Student: The target is a CopC domain-containing protein from an Actinomycetes bacterium: MRKLTSSLFIVLFAASSILETNWAAAHGQFVSSNPKANSVVAKVPKLVWVEFDGNLITIADKQTNFLTVKNSKGKELSDGEAFVSGARVSVNIKDRGANGKIKVSWRIVSEDGHPVSSYLTFTVRK

The starting binder is an antibody Fv: VH: QVQLVQSGAEVKKPGASVKVSCKAFGYTFTDYSTHWVRQAPGQGLEWVGWIIPDDGSTNYAQKFQGRVTMTRDTSISTAYMELSRLRSDDTAVYYCARGAELHQYFQIWGQGTMVTVSS VL: DIQMTQSPSSVSASVGDRVTIACRASESISDEQNWYQQRPGKAPQLLIYAADTLQSGVPSRFSGSGSGTDFTLTINSLQPEDFATYYCQQDIFPPYTFGGGTKLEIK

Predicted structure:
């Protein structure tokens, strides 16, 4: 799918600015997460994950995709390295007692090899 | 008033160590990350690392790994940065700075500590 | 490491001018980009965080824009106190790297 979309890149300079296209899906775009962005939850879940619009690249013996989960004081709440299944990066949580705003941050590598970093927040209200 | 006050200038020889202090005033020291940033004369800013005063955890730029140690004493709201095996290119002003809630932009800066390494 | 590239490295301008400083990240960093002002002999001071949000007490003649890789600081109607060095920074992933700086000098 992505290759075909890219090869349709007539777009711009031939078309001489004519047209908007919806085929330009951004690489490594956020689709969904657990917890949901901007949500309020009673407790940090045992597993935090983020889903993207395409599969992520992994390299044997090298971490290429990162997911961190930090409380408002900057403390890392995750336990161990993030792991990838298809289009999803996940990390286990060791400190589920955190309260207040939580920041989930990632650096992922989509199938085209470009790294993308972004973040979301959610709130724990006990 | 919210501020960070650092220890005074240091002159060291190559191979020595230096320990710079950073005392926090006017805010709860354990609620925010504390960062160290250095600036060589006439040069730009370089991030050295952070400490989380609440639990003492640290993160160092790879360039300083093995030579820098960051500690804190929460009873006196003070962070420390120690840099060992000094060399002439460690000559710089060393700043401490406070991070924001959830983010690592620096709203409060110390006045800076000049560390000069010369033979 | 994420490299932050500023341009220009220096600019000469007059009071009242509009100045634009660019900052480019080596990979996408969302809106996790900040601007600092450093006057000679002083510690840096935060101007703008999250790409476009003014820090409390910063005059409205300063504005930031951008997302992803390309970011801009704009100073409208330059004042005498604005002659300083400006640094961009990313805070998405450590090391929290700075740009090389842009020195704004009086013409």
């Amino acid at each position: 799918m992505r290759k075909l979309t890219s090869s349709l890149f007539i777009v711009l300079f031939a078309a001489s600015s004519i047209l908007e296209t919806n085929w330009a899906a951004a690489h490594g775009q956020f689709v969904s997460s657990n917890p949901k962005a901007n949500s309020v939850v009673a407790k940090v879940p045992k597993l935090v994950w983020v889903e993207f619009d395409g599969n992520l690249i992994t390299i044997a013996d090298k971490q290429t995709n990162f997911l961190t989960v930090k409380n408002s004081k900057g403390k890392e709440l995750s336990d161990g390295e993030a792991f990838v299944s298809g289009a999803r990066v996940s990390v286990n949580i060791k400190d589920r007692g955190a309260n207040g705003k939580i920041k989930v941050s990632w650096r992922i590598v989509s199938e085209d090899g470009h790294p993308v970093s972004s973040y979301l927040t959610f709130t724990v209200r006990k | 008033q919210v501020q960070l006050v650092q220890s005074g200038a240091e002159v060291k020889k190559p191979g020595a160590s230096v320990k710079v202090s950073c005392k926090a005033f006017g805010y709860t020291f354990t609620d925010y990350s504390t960062h160290w940033v250095r600036q060589a004369p006439g040069q730009g800013l370089e991030w050295v690392g952070w400490i989380i005063p609440d639990d003492g955890s640290t993160n160092y730029a790879q360039k300083f790994q093995g030579r820098v140690t960051m500690t804190r004493d929460t009873s006196i709201s003070t962070a420390y940065m120690e840099l060992s095996r000094l060399r002439s290119d460690d000559t710089a002003v060393y700043y401490c700075a406070r991070g924001a809630e959830l983010h690592q932009y620096f709203q409060i800066w110390g006045q800076g500590t000049m560390v000069t390494v010369s033979s | 490491d994420i490299q932050m590239t500023q341009s220009p490295s220096s600019v000469s301008a007059s009071v009242g001018d509009r100045v634009t400083i660019a900052c480019r990240a080596s990979e996408s960093i969302s809106d996790e980009q900040n601007w600092y002002q450093q006057r000679p002999g002083k510690a840096p001071q935060l101007l703008i965080y999250a790409a476009d949000t003014l820090q409390s007490g910063v005059p409205s003649r300063f504005s930031g824009s951008g997302s992803g890789t390309d970011f801009t600081l704009t100073i409208n109607s330059l004042q005498p106190e604005d002659f300083a060095t400006y640094y961009c920074q990313q805070d998405i992933f450590p090391p929290y790297t700075f740009g090389g700086g842009t020195k704004l000098e009086i013409k």

How does it sit?

Tutor: All structures here are computed, and each mutation's effect is inferred from the predicted interface, not measured. Numbering is sequential along each chain. The heavy chain meets the target's Ser72 to Gly74 loop, and its CDR-H3 reaches target Lys101, Lys103 and Tyr119. The light chain lies along the target strand from Pro115 to Tyr119 and also meets target Arg107.

Student: Heavy Asp54 forms a salt bridge with target Lys73, and light Ile92 rests on target Ser117 and Ser118. Evaluate the effect of heavy D54Q with light I92T on affinity.

Tutor: Predicted affinity decreases sharply. No reliable pose emerges, so new contacts are unknown. Losing either the charge pair or the nonpolar packing could be responsible.

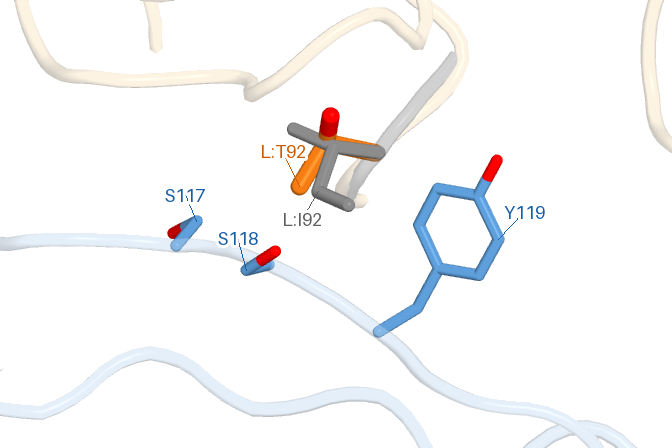
Light I92T is overlaid on the starting pose near target Ser117, Ser118 and Tyr119, with the old side chain gray, the new orange and the target blue. Here and below, any dashes link polar atoms that lie close in one sampled model; the text follows the consensus of the predictions, so the two can differ.

Student: Heavy His103 hydrogen-bonds to target Lys103 and lies against it and Tyr119. Does heavy H103F sacrifice binding strength?

Tutor: No, predicted strength improves, and this candidate becomes the parent sequence for further mutations. Phenylalanine loses the hydrogen bond but keeps both neighbours. It also touches target Arg2, as heavy Tyr105 and light Ala50 and Asp91 now do. A nonpolar ring probably suits the lysine's carbon chain and the tyrosine.

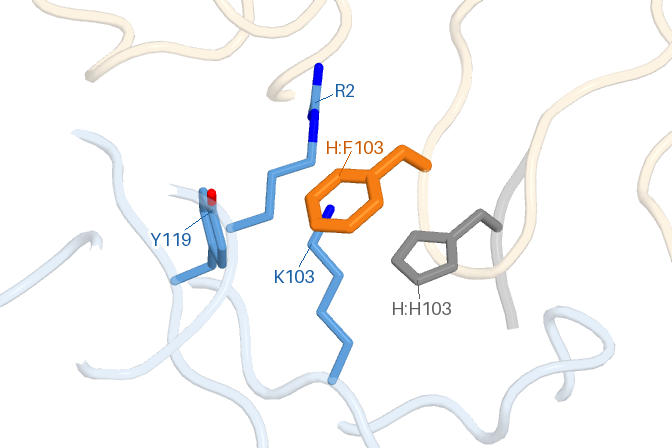
Heavy H103F is shown with target Arg2, Lys103 and Tyr119.

Student: Light Asp31 hydrogen-bonds to target Tyr119. Categorise light D31S: affinity-enhancing, affinity-reducing or affinity-neutral.

Tutor: Affinity-reducing, as modelled. Serine makes no consistent target contact, probably because it is too short to keep that bond.

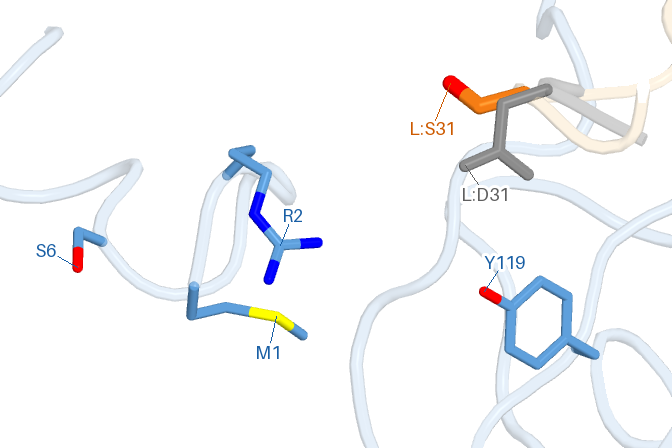
Light D31S is shown with target Met1, Arg2, Ser6 and Tyr119.

Student: Heavy Asp31 pairs with target Lys73, and light Ile92 touches target Ser117 and Ser118. Gain, loss or no change from heavy D31G with light I92L?

Tutor: A large predicted loss, with no dependable pose to inspect. Glycine cannot make the salt bridge and leucine branches differently from isoleucine, so either may contribute.

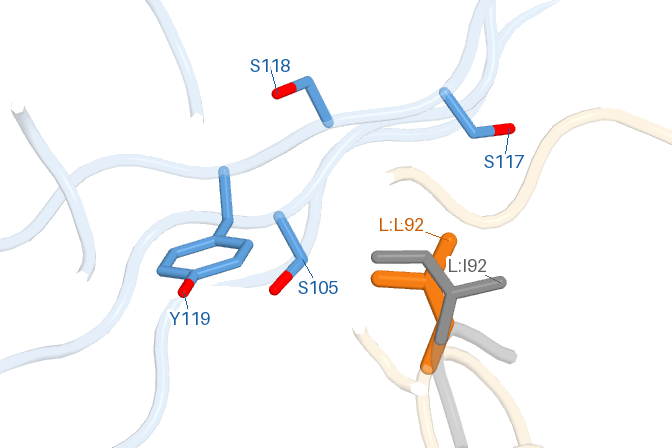
Light I92L is shown with target Ser105, Ser117, Ser118 and Tyr119.

Student: Beside light Ile92 on those serines, light Phe93 contacts target Phe66, Trp106 and Arg107. Tell me if light I92L with light F93Y compromises binding.

Tutor: Yes, predicted binding is severely compromised. Leucine only grazes target Ser117, and tyrosine keeps just Arg107. Heavy Asp31 also loses its salt bridge, and heavy Leu102 its hold on target Lys103, suggesting that altered CDR-L3 packing shifts the whole Fv.

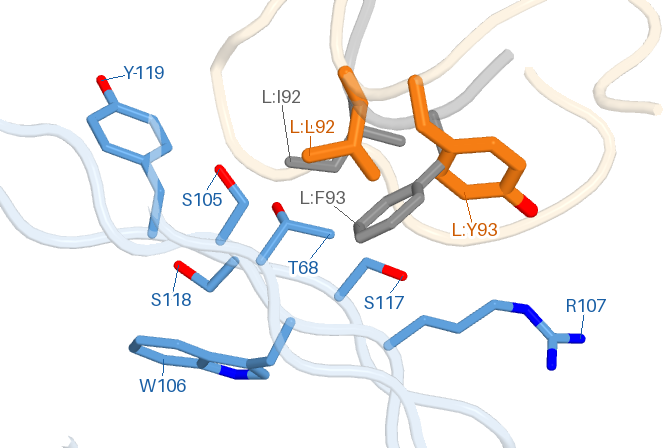
Light I92L and F93Y are shown with target Trp106, Arg107, Ser117 and Ser118.

Student: Heavy Ile52 touches target Gly74. Light Ser28 touches target Val116 and bonds backbone to backbone with Ser117. How would heavy I52L with light S28L change engagement with the target?

Tutor: It strengthens predicted engagement, and both mutations join the parent sequence. The leucines keep the same partners, so the contacts don't explain the gain. Light Leu28 may cover the nonpolar valine better, but neither mutation is isolated.

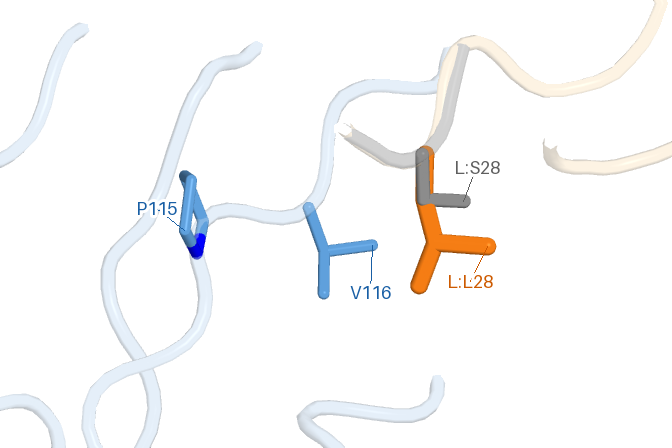
Light S28L is shown with target Pro115 and Val116.

Student: Heavy Thr30 grazes target Lys73, while light Asp31 bonds to and rests against target Tyr119. Evaluate the effect of heavy T30Y with light D31S.

Tutor: Computed affinity decreases greatly. The new tyrosine still only brushes the lysine, and serine loses target Tyr119, although heavy Leu102 gains a backbone bond to target Ser72. Light D31S is unfavourable alone, so it probably explains part of this.

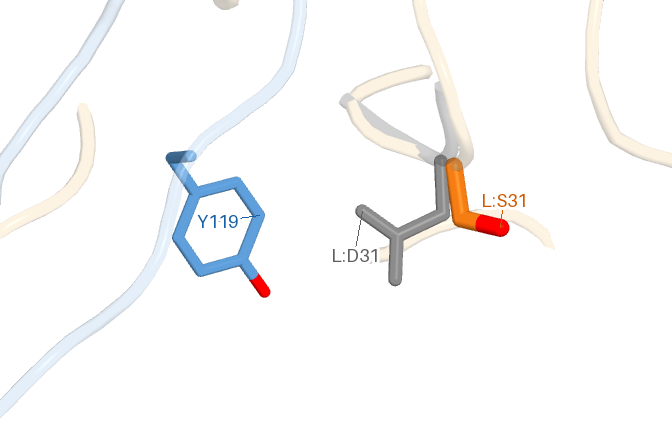
Light D31S is shown with target Tyr119.

Student: Heavy Glu101 touches target Ser72, light Glu27 pairs with target Arg107 and touches Pro115, and light Phe93 meets target Phe66 and Arg107. Does heavy E101H with light E27W and F93Y sacrifice strength?

Tutor: Yes, much predicted strength is sacrificed. Histidine bonds to target Ser72's backbone, tryptophan lies on target Arg107 and Pro115 and bonds to Ser117, and tyrosine keeps only Arg107. Light Ser30 loses its bond to target Ser118. The new bonds apparently cannot offset the missing salt bridge and other losses.

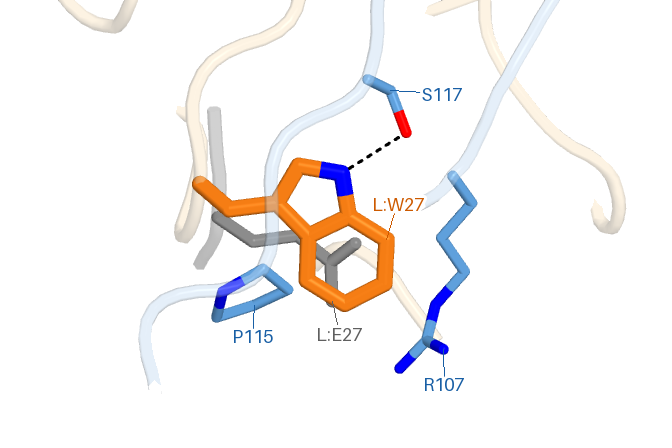
Light E27W is shown with target Arg107, Pro115 and Ser117.

Student: Heavy Leu102 lies among target Ser72, Lys101 and Lys103, its backbone bonding to Lys103. Heavy Leu52 touches target Gly74, and light Phe93 target Phe66 and Arg107. Categorise heavy L52I and L102F with light F93Y.

Tutor: Strongly affinity-reducing, by prediction. Isoleucine moves to target Lys73, phenylalanine adds target Asn71 and Ile102 but loses the backbone bond, and tyrosine merely skims target Phe66. CDR-L1 loses hydrogen bonds to the target strand. Added bulk may displace the Fv, though no single mutation can be blamed.

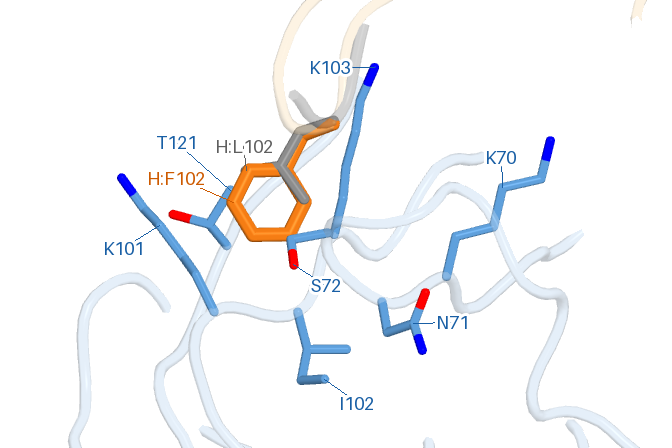
Heavy L102F is shown with target Asn71, Ser72, Lys101, Ile102 and Lys103.

Student: Heavy Gly99 has no regular target contact. Gain, loss or no change from heavy G99A?

Tutor: Essentially no predicted change, so the parent sequence keeps glycine. Alanine also stays clear of the target, which probably makes its methyl tolerable. Heavy Leu102 gains a backbone bond to target Ser72 without evident benefit.

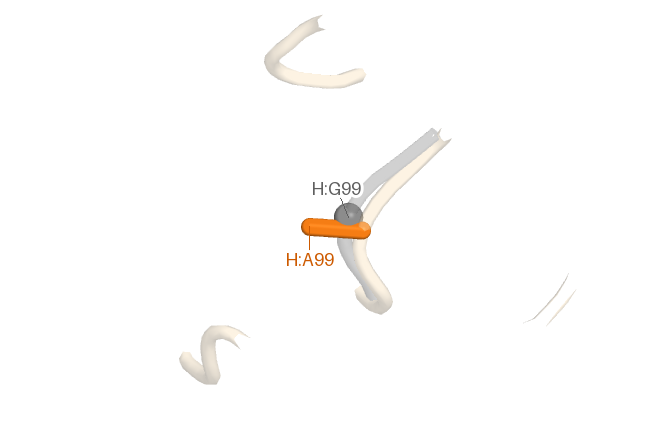
Heavy G99A is shown, with no target residue near enough to draw.

Student: Heavy Asp31 has its salt bridge to target Lys73. Tell me if heavy D31N compromises binding.

Tutor: Yes, modelled binding is compromised. Asparagine only brushes target Ser72 and Lys73. Since it is about the size of aspartate, the missing charge is the likely cause.

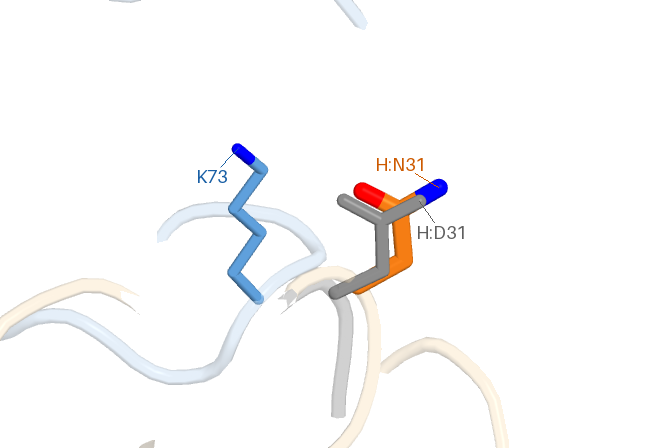
Heavy D31N is shown with target Lys73.

Student: Heavy Asp54 pairs with target Lys73, and heavy Leu102 sits against target Ser72, Lys101 and Lys103. How would heavy D54E with L102E change engagement?

Tutor: It greatly weakens predicted engagement, leaving no trustworthy pose. Nearby lysines need not favour an acid, since leucine may be using their carbon chains. The longer acid at heavy position 54 may also fit poorly.

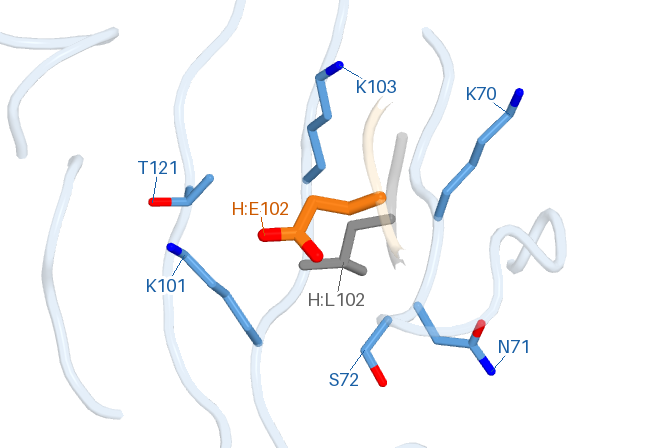
Heavy L102E is shown with target Ser72, Lys101 and Lys103.

Student: Heavy Glu101 touches target Ser72, heavy Phe103 rests on target Lys103 and Tyr119, and heavy Gln104 skims that lysine. Evaluate heavy E101S, F103D and Q104D together.

Tutor: Expected affinity decreases steeply. Serine bonds to target Ser72's backbone, heavy Asp103 pairs with target Lys103 but leaves Tyr119, and heavy Asp104 has no stable partner. Heavy Leu102 loses its backbone bond. The salt bridge seems a poor substitute for aromatic packing, though the other mutations may contribute.

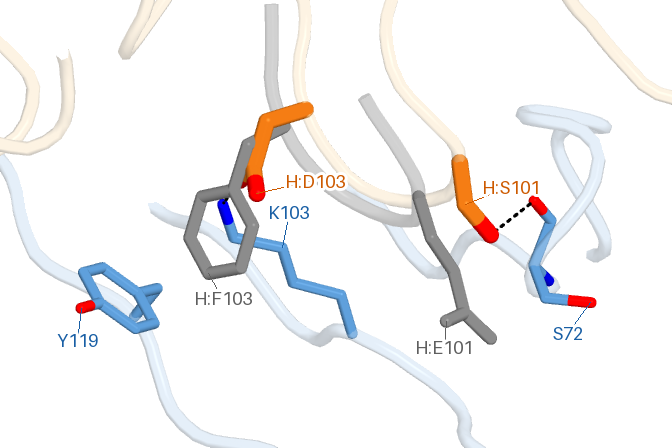
Heavy F103D and E101S are shown with target Ser72, Lys103 and Tyr119.

Student: Heavy Leu52 touches target Gly74, light Leu28 meets target Val116 and Ser117, and light Ser30 hydrogen-bonds to target Ser118. Does heavy L52T with light L28V and S30A sacrifice strength?

Tutor: Yes, a great deal in the prediction. Valine preserves the contacts, but alanine touches target Ser118 without bonding, threonine hardly reaches target Lys73 and Gly74, and heavy Asp54 loses its salt bridge. Both chains probably loosen.

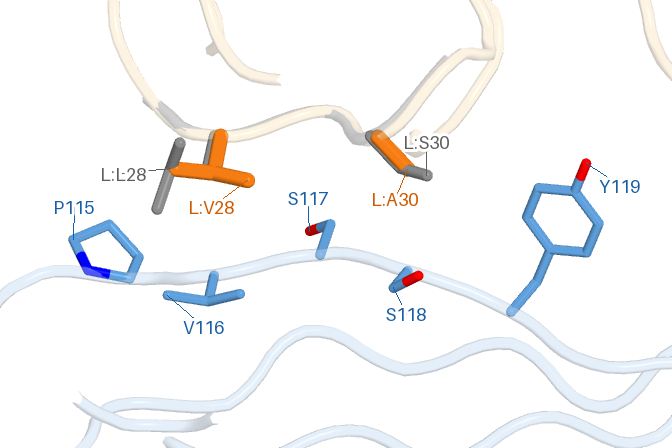
Light L28V and S30A are shown with target Pro115 through Tyr119.

Student: Heavy Asp31 pairs with target Lys73, light Leu28 meets target Val116 and Ser117, and light Glu32 pairs with target Lys103 and touches Tyr119. Categorise heavy D31N with light L28I and E32R.

Tutor: Affinity-enhancing, as predicted, and all three enter the parent sequence. Asparagine grazes target Ser72 and Lys73, isoleucine keeps leucine's contacts, and arginine keeps only Tyr119. Backbone bonds form from heavy Leu102 to target Ser72 and from light Ser30 to target Ser117. Heavy D31N is unfavourable alone, so one or both light mutations probably outweigh the lost salt bridges, perhaps by seating CDR-L1 better.

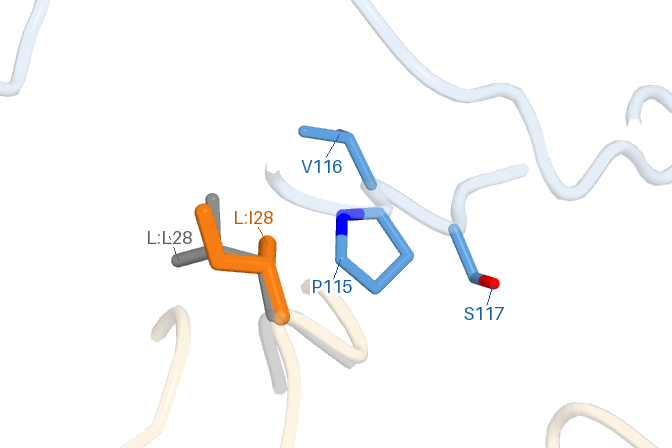
Light L28I is shown with target Pro115, Val116 and Ser117.

Student: Which candidate is best overall?

Tutor: That one, with a confident modelled interface and far better predicted binding than the start. It carries heavy D31N, I52L and H103F with light S28I and E32R: VH: QVQLVQSGAEVKKPGASVKVSCKAFGYTFTNYSTHWVRQAPGQGLEWVGWILPDDGSTNYAQKFQGRVTMTRDTSISTAYMELSRLRSDDTAVYYCARGAELFQYFQIWGQGTMVTVSS VL: DIQMTQSPSSVSASVGDRVTIACRASEIISDRQNWYQQRPGKAPQLLIYAADTLQSGVPSRFSGSGSGTDFTLTINSLQPEDFATYYCQQDIFPPYTFGGGTKLEIK

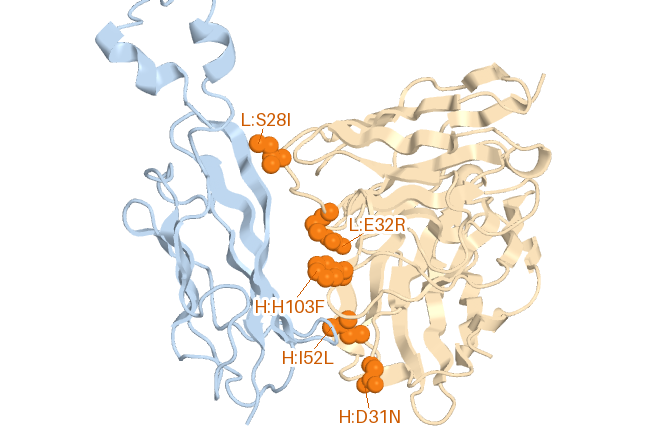
The whole complex shows the target in pale blue and the binder in pale orange, with side chains that differ from the start as orange spheres.

Student: What does this target want from a binder?

Tutor: The predictions favour nonpolar packing from CDR-H3, with heavy Leu102 by target Ser72 and Lys101, and heavy Phe103 on target Lys103 and Tyr119. That phenylalanine is the only gain traced to a single mutation, and its Arg2 contact does not persist. Along the target strand, they favour light Asp31 bonding to Tyr119.

Less directly, combined mutations support leucine or isoleucine at light position 28 against target Val116, a hydroxyl at light position 30, and keeping light Ile92 and Phe93. They also support heavy Leu52 on target Gly74, and acids at heavy position 54 and light position 27 facing target Lys73 and Arg107.

They argue against replacing the nonpolar CDR-H3 residues with acids, and every candidate altering light Ile92 or Phe93 fares much worse, though always alongside other mutations. Not every salt bridge is required, since the best candidate does without those from heavy position 31 and light position 32.